A binder to a surface that mixes nonpolar side chains, charges and polar backbone has to cover the greasy parts while making up for the water it strips from everything else. That was the problem posed here by a universal stress protein from Solidesulfovibrio aerotolerans. All structures and binding changes below came from a computational model judging predicted interfaces, and none was measured.

Target sequence: MRILVALDQSPFAVTVLEKAIALAKTQGATLSIMTVAEDFFDLGDYLDVVSVTDKIFAATKADAQKYGDLAKASGIDAEVVVEQGVSPADLIIAHAENKAIDMIVMGHQGKKGLSKYLIGSVAARVVSHAPCSVLVIR

Starting minibinder, 63 residues: MSSLINLLFKGKIKAVIVDDDEVDDDEDPDKYKARYNATLMDEDGNETEAKVYITEDGELLVE

The predicted pose of the binder on its target:
């Protein structure tokens, strides 16, 4: 059984990771940690877009290392995958297909969660198109 | 009460949306470690309200 946890840069990501670690332990599953940063290159009309994108990616890499360390401290040697792209949902879906992931665990909303009760566009697209079941933490 | 993992793997439920902080103190808390409100979504997009329980052994059950 293979579990993929998809994390962003939000403060909620640690909660999502903790639940995925607990699930993997209970089920005797392997855990892959995928950190995903949205890429804003399609907004290339704005001079600061590249700088913002680079800062987001650098923070994503740092968070990926922290998440891997947290899993190891809890007794799970998780694979750590760092991705960046225009569509984080499509990257998550493609990874789940390519690695035969049995379950995706992810947060309900991304970095700019506007409402706790509205599903974010990334989570909604993953639920609709993933090749496997999705556990969304809200 | 059913195993949440079995529902997800058998394809009856496509997604489960679990509220992070919904520990309800109105029930006997020593029967399980935690309880969360949840929404189950099937392949057709139909949503059903449910509760997700964590047992003493760490299993996830849904009701």
């Amino acid at each position: 059984m293979r579990i993929l946890v998809a994390l962003d840069q939000s403060p909620f990501a640690v909660t999502v990771l903790e639940k995925a670690i607990a699930l993997a332990k209970t089920q005797g599953a392997t855990l892959s940690i995928m950190t995903v940063a949205e890429d804003f290159f399609d907004l290339g009309d704005y001079l600061d877009v590249v700088s913002v994108t680079d800062k987001i990616f650098a923070a994503t890499k740092a968070d990926a290392q922290k998440y891997g360390d947290l899993a190891k401290a809890s007794g799970i040697d998780a694979e750590v995958v760092v991705e960046q792209g225009v569509s984080p949902a499509d990257l998550i879906i493609a990874h789940a297909e390519n690695k035969a992931i049995d379950m995706i665990v992810m947060g309900h909303q991304g970095k700019k969660g506007l409402s706790k009760y509205l599903i974010g566009s990334v989570a909604a697209r993953v639920v609709s198109h993933a090749p496997c079941s999705v556990l969304v933490i809200r | 009460m059913s195993s949440l993992i079995n529902l997800l793997f058998k394809g009856k439920i496509k997604a489960v949306i679990v509220d992070d902080d919904e520990v309800d103190d109105d029930e006997d808390p020593d029967k399980y470690k935690a309880r969360y409100n949840a929404t189950l979504m099937d392949e057709d997009g139909n949503e059903t309200e449910a509760k997700v329980y964590i047992t003493e052994d760490g299993e996830l059950l849904v009701e």

The model could not place this starting design on the target with confidence. Each trial was made on the parent sequence, meaning the best design up to that point, and compared with it. Replacements always refer to binder positions.

Trial 1 combined K to Y at position 14 with Y to F at position 36, which the model suggested may render the binder less potent than the parent sequence. The positions lay in the first and second strands. With no reliable pose before or after, contacts could not explain the decline, and both replacements were dropped.

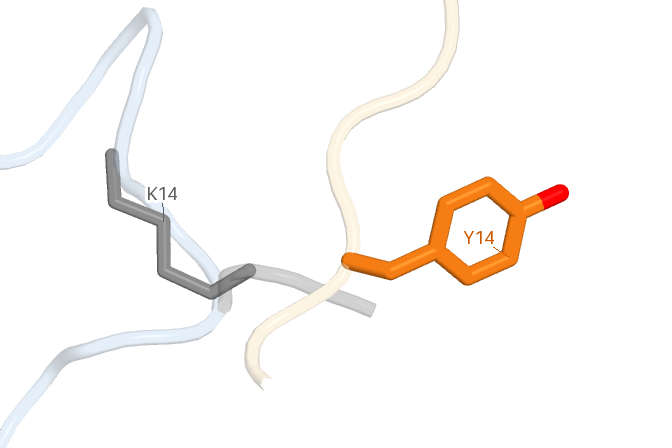
K to Y at position 14, with the old binder laid onto the new pose, the old side chain gray and the new one orange; target residues, blue in these close-ups, are too distant to appear. In every panel, a dashed line is a polar contact in that particular model; the description keeps to bonds found in a majority of the models.

Trial 2, V to A at position 16, was predicted to bind more strongly than the parent sequence. A confident pose appeared, in which A16 of the first strand made backbone hydrogen bonds with target V134 and V136, as neighboring strands of a sheet do. Branched valine had probably been too bulky to let the backbones meet. This became the parent sequence.

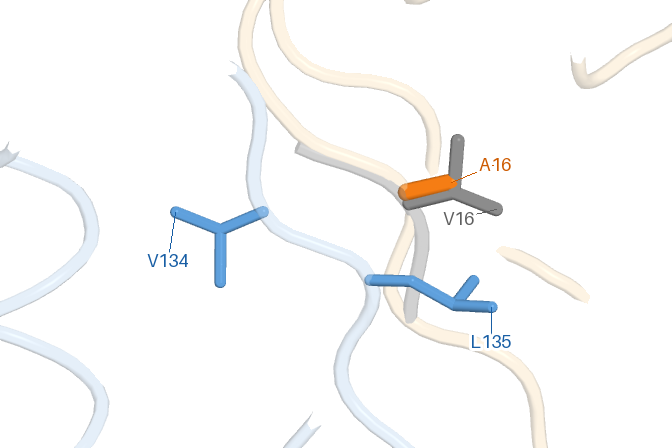
V to A at position 16, with target V134 and L135.

Trial 3 made L to F at position 8 and A to V at position 15, and the predicted consequence was weakened binding. L8, in the first helix, had rested against target M103 and S133, with a backbone hydrogen bond to the latter. A15, in the first strand, had touched target V127 and V134. The variant had no dependable pose, perhaps because one of the larger side chains did not fit, and it was discarded.

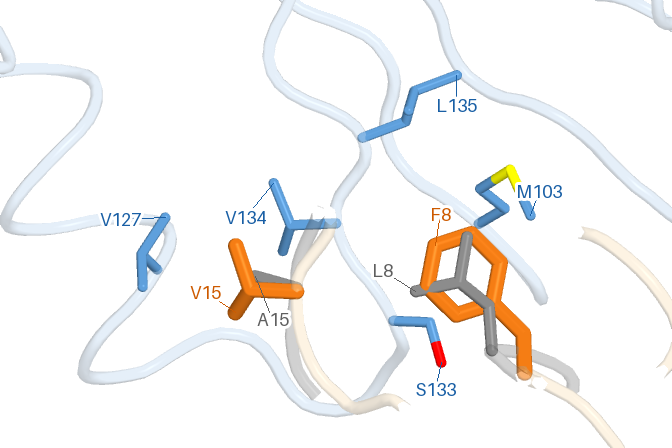
L to F at position 8 and A to V at position 15, with target M103, V127, S133, V134 and L135.

In trial 4, predicted binding after F to Q at position 9 was on par with that of the parent sequence. On the first helix, F9 had lain against target M1, D102 and M103, whereas Q9 reached only M1. The aromatic ring's extra coverage apparently counted for little. F9 stayed.

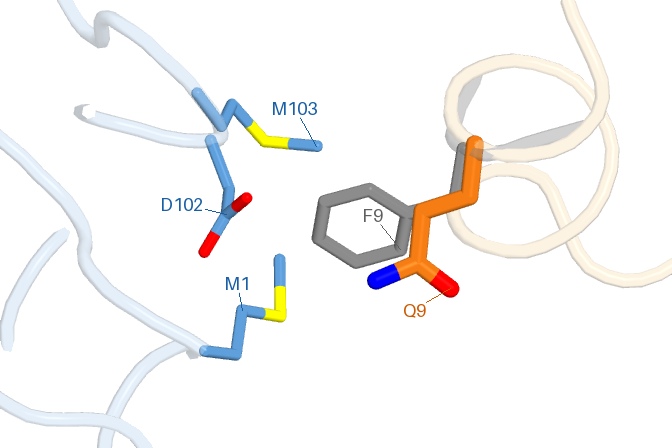
F to Q at position 9, with target M1, D102 and M103.

In trial 5, the computed effect of K to T at position 33 was neutral. Neither side chain at this second-strand position touched the target consistently, so the lost charge had no evident partner to miss. The parent sequence was kept.

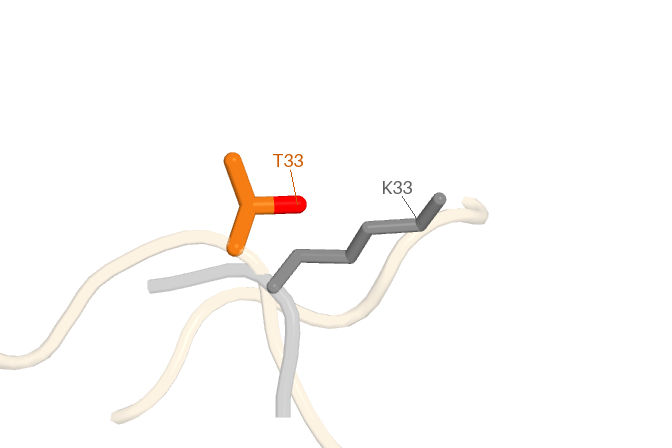
K to T at position 33, with no target residue near enough to draw.

For trial 6, our model suggested that K to I at position 14 greatly hindered recognition of the target. K14 had hydrogen-bonded to the backbone of target A130 and C132, while its own backbone paired with target V134. With I14 the pose became uncertain. Lysine's long, amine-tipped side chain can reach backbone carbonyls and isoleucine offers them no donor, which plausibly explained the loss. K14 was retained.

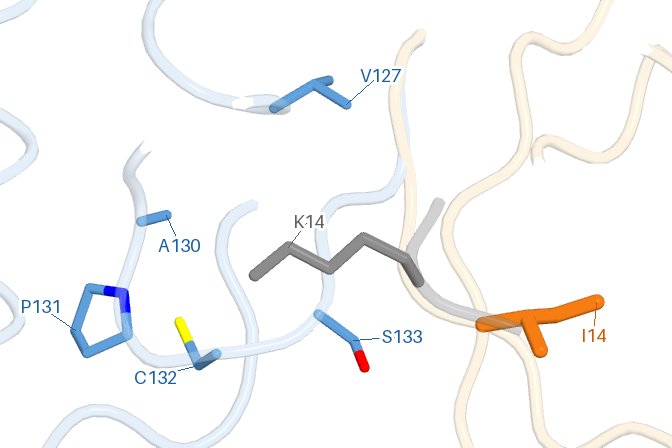
K to I at position 14, laid onto the earlier pose beside target V127, A130, P131, C132 and S133.

Trial 7 brought together A to W at position 15, A to F at position 16 and D to Y at position 20, which by the model's account may render the binder far less potent. Both alanines had sat in the paired strand. D20, in the following loop, had touched target F12, formed a salt bridge with target K19 and bonded backbone to backbone with target R138. No credible pose remained. Crowding by the new rings was a likely cause, though no single replacement could be blamed, and all were dropped.

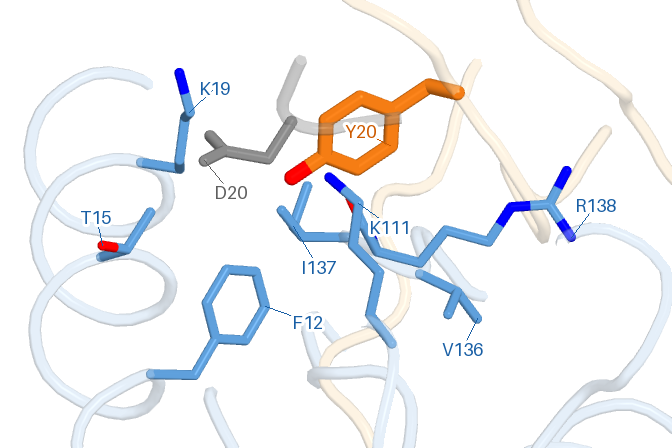
D to Y at position 20, laid onto the earlier pose near target F12, T15, K19, I137 and R138.

Trial 8, with K to E at position 14, V to I at position 18 and D to M at position 20, was predicted to bind far more weakly than the parent sequence. V18 had extended the backbone pairing to target V136 and R138, but the model could no longer settle on a pose. Glutamate cannot donate hydrogen bonds to carbonyls as K14 could, and methionine cannot form the salt bridge of D20. The individual effects were not separable, and the variant was set aside.

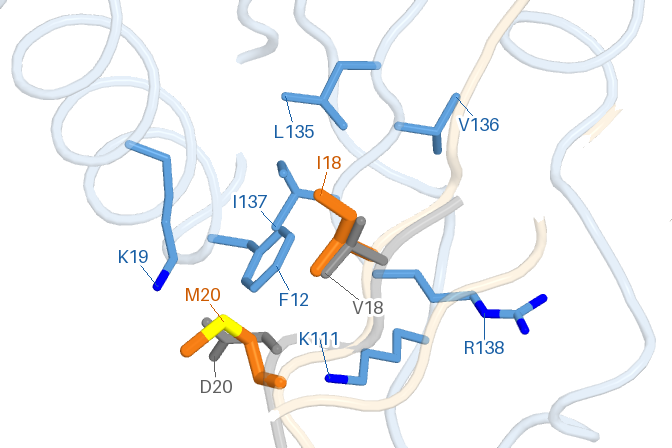
D to M at position 20 and V to I at position 18, laid onto the earlier pose near target F12, K19, V136, I137 and R138.

Trial 9 made N to E at position 6 and G to Q at position 58, with strengthened binding as the predicted consequence. Position 6, in the first helix, had no lasting target contact in either form. In the fourth strand, G58 had only grazed target T26, whereas Q58 had a side chain to lay against it. That added contact may have helped, although it was not tested alone. Both replacements entered the parent sequence.

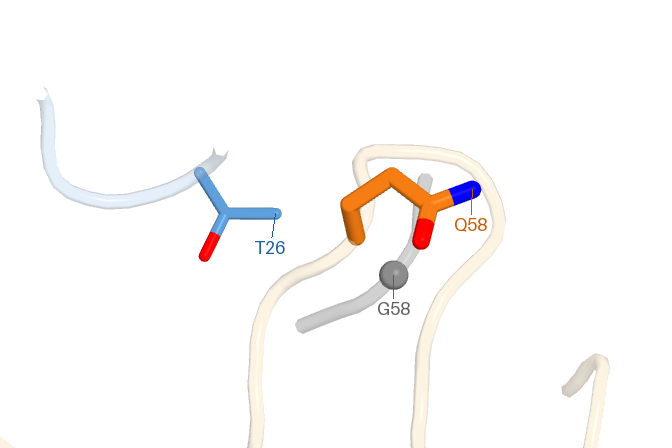
G to Q at position 58, with target T26.

In trial 10, modelled binding after I to F at position 13 and A to L at position 15 was far worse than that of the parent sequence. The backbone of loop residue I13 had hydrogen-bonded to target S133, and A15 had fitted against target V127 and V134. The variant could not be placed reliably and was dropped. Valine, tryptophan and leucine at position 15 had now all accompanied a lost pose, suggesting little room there, but each had come with other replacements.

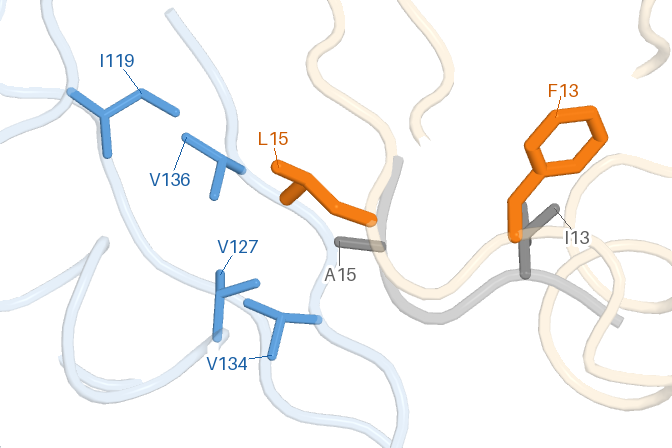
A to L at position 15 and I to F at position 13, with target I119, V127, V134 and V136.

In trial 11, the predicted effect of D to I at position 20 was favorable. The salt bridge to target K19 disappeared, but I20 nestled against target F12 and I137 and kept the backbone bond to target R138. Elsewhere, binder L8 gained contact with target L135, and binder Q58 with target A22. Covering a nonpolar patch seemed to be worth more than the ion pair, and I20 was carried forward.

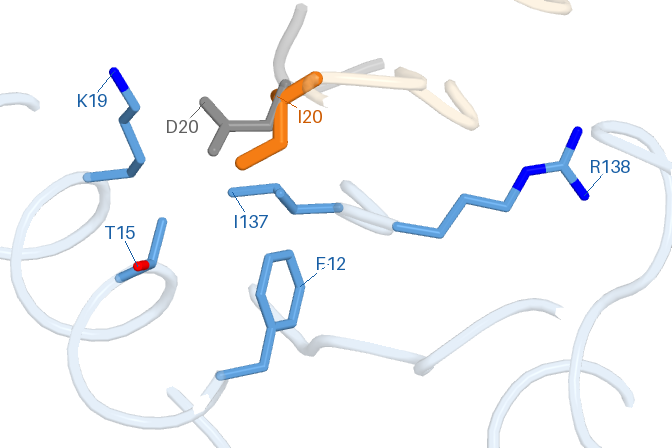
D to I at position 20, with target F12, T15, K19, I137 and R138.

For trial 12, our model suggested that G to H at position 11 did not appreciably affect recognition. This loop glycine had just brushed target S133. Histidine hydrogen-bonded to that serine and leaned on target C132, while binder Q58 lost contact with target A22. The gains and the loss may have offset one another, and G11 stayed.

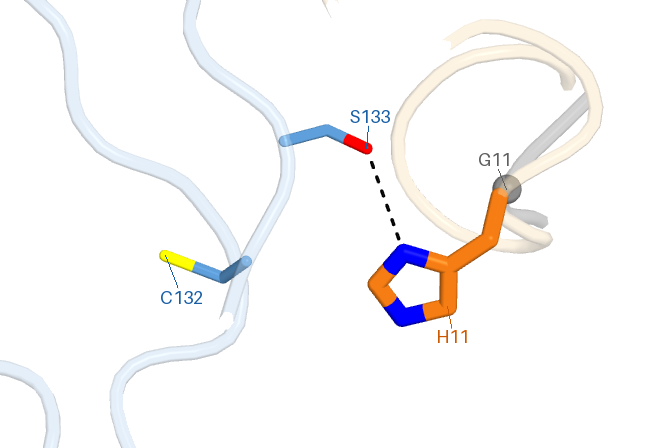
G to H at position 11, with target C132 and S133.

Trial 13 introduced I to E at position 20, which according to the model may render the binder less potent than the parent sequence. E20 kept the backbone bond to target R138 and touched target F12 and T15, but left target I137 and formed no salt bridge. Binder F9 picked up target M103, while the contacts of L8 with target L135 and Q58 with target A22 were lost. As with aspartate, a carboxylate seemed less suited to this patch than isoleucine, which was kept.

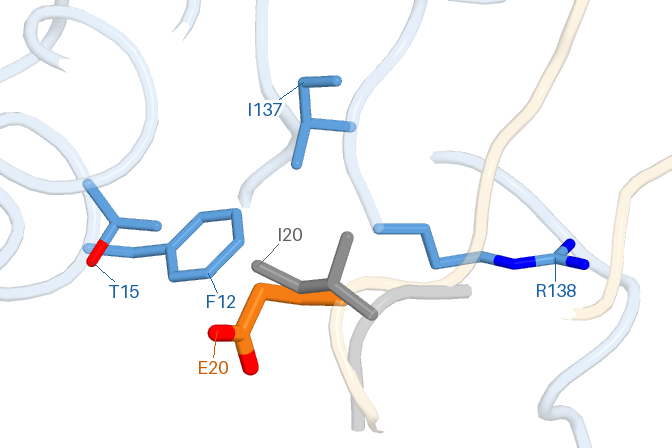
I to E at position 20, with target F12, T15, I137 and R138.

Trial 14, A to V at position 16, was computed to bind far more weakly than the parent sequence. This time valine allowed a pose and preserved the backbone bonds to target V134 and V136. It also pressed on target L135, which binder L8 then no longer touched. The extra bulk probably kept the helix from seating well, so the new contact was no benefit. A16 remained.

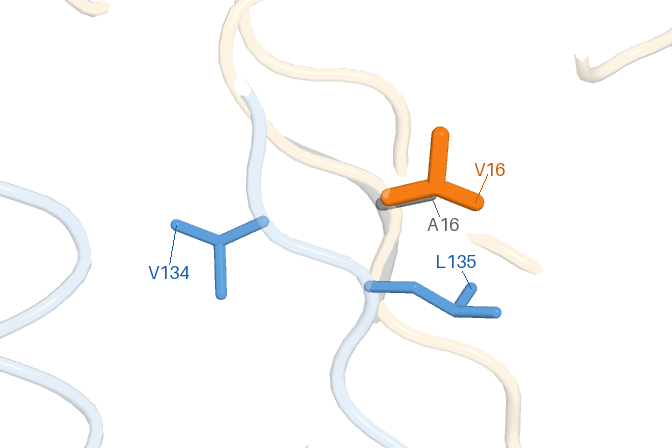
A to V at position 16, with target V134 and L135.

Trial 15 made K to F at position 51, and the predicted consequence was strengthened binding. Neither residue at this third-strand position made persistent contact with the target, so the contacts did not explain the gain. F51 joined the parent sequence.

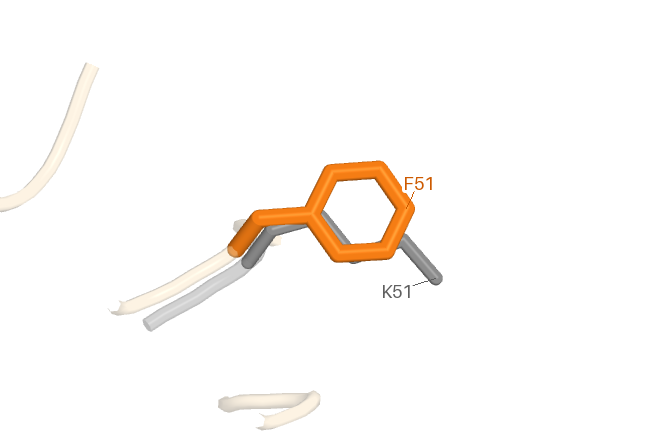
K to F at position 51, with no target residue near enough to draw.

In trial 16, expected binding after I to Q at position 5 and E to A at position 22 was worse than that of the parent sequence. On the first helix, I5 had met target L23, Q27 and M103, and Q5 lost the methionine. In the loop, alanine gave up the salt bridge between E22 and target K116. Binder F9 gained target M103, but Q58 lost target A22. Either poorer nonpolar packing or the missing ion pair could have been responsible, and neither replacement was kept.

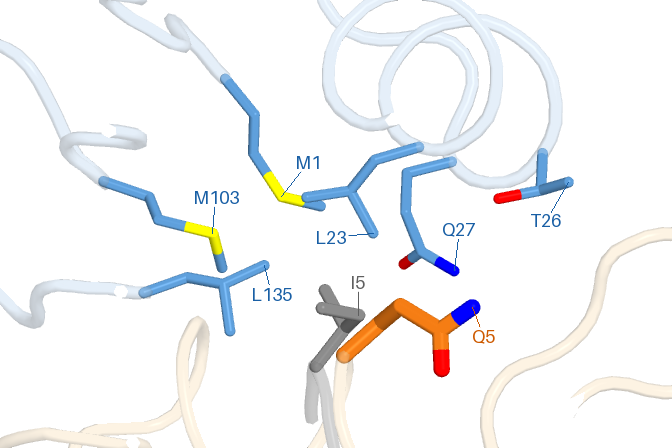
I to Q at position 5, with target M1, L23, T26, Q27, M103 and L135.

In trial 17, the modelled effect of I to V at position 5, F to Y at position 9 and K to Y at position 14 was severely detrimental. No trustworthy pose survived. Valine shortened the side chain facing target L23, Q27 and M103, and tyrosine added a hydroxyl to the ring beside target M1 and D102. Loss of the K14 amine near target A130 and C132 was the leading suspect, given trial 6, but was not isolated. The parent sequence stood.

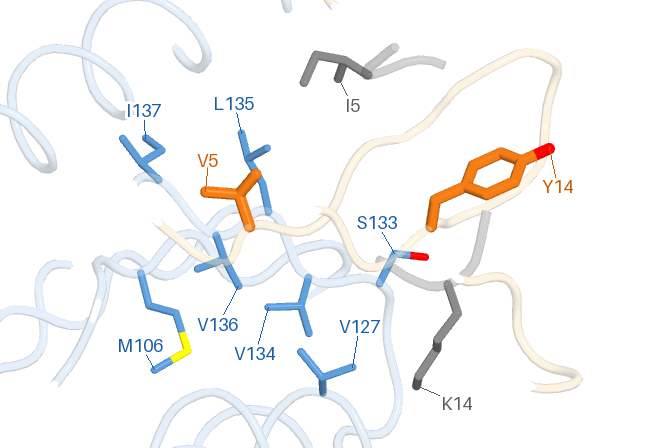
I to V at position 5 and K to Y at position 14, laid onto the earlier pose near target M106, V127 and S133 through I137.

For trial 18, our model suggested that F to I at position 9, I to L at position 13 and M to I at position 41 together enhanced recognition. I9 kept contact with target M1 but not D102, and L13 preserved the backbone bond to target S133. Second-strand I41, like the methionine, only skimmed target V127. Binder K14 lost its bond to target C132 while keeping the one to A130. These contacts gave no clear reason for the improvement, and all three replacements were carried forward.

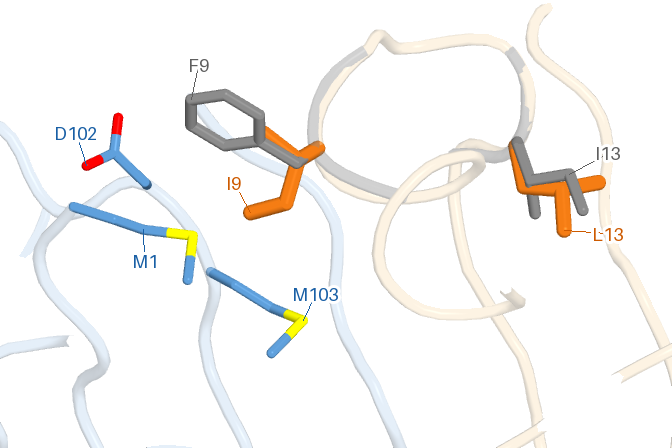
F to I at position 9 and I to L at position 13, with target M1, D102 and M103.

Trial 19 made A to K at position 16, which the model indicated may render the binder far less potent. The pairing of A16 with target V134 and V136 gave way to an uncertain pose. A long, charged side chain was presumably hard to accommodate beside target L135, where even valine had seemed too large. A16 was retained.

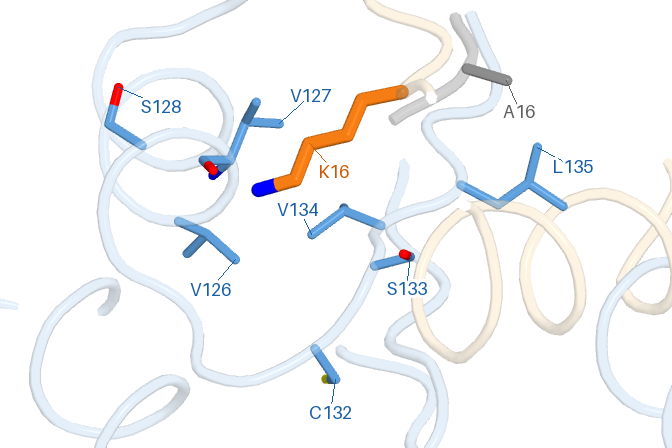
A to K at position 16, laid onto the earlier pose near target V127, S133, V134 and L135.

The best design overall came from trial 18. It differed from the start by E6, I9, L13, A16, I20, I41, F51 and Q58, had a confident modelled interface, and was predicted to bind far better.

Final sequence: MSSLIELLIKGKLKAAIVDIDEVDDDEDPDKYKARYNATLIDEDGNETEAFVYITEDQELLVE

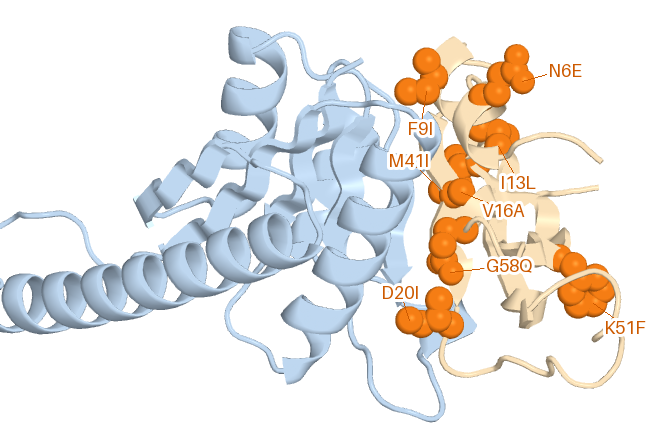
The final complex, with the target pale blue, the binder pale orange and the side chains that differ from the start as orange spheres.

The predictions favored a binder that laid a strand along target V134 to R138, pairing through its backbone at positions 14, 16, 18 and 20. Along that strand, the clearest preferences were for lysine at 14, reaching the backbone near target A130, and alanine at 16. Alanine also seemed suited to position 15, though it was never replaced alone. Just past the strand, isoleucine at 20 covered target F12 and I137 and was preferred to either acidic residue.

Around this core, binder I5 and L8 supplied nonpolar contact with target L23, M103 and L135, binder E22 paired with target K116, and binder Q58 lay against target A22, although their separate contributions were not established. Binder I17, against target I119, V136 and R138, and binder D19, in a salt bridge with target R138, were never varied. Positions 9, 11 and 33 tolerated the single replacements tried. The predictions argued against adding bulk at 16 and probably 15, removing the amine at 14, or placing a carboxylate at 20.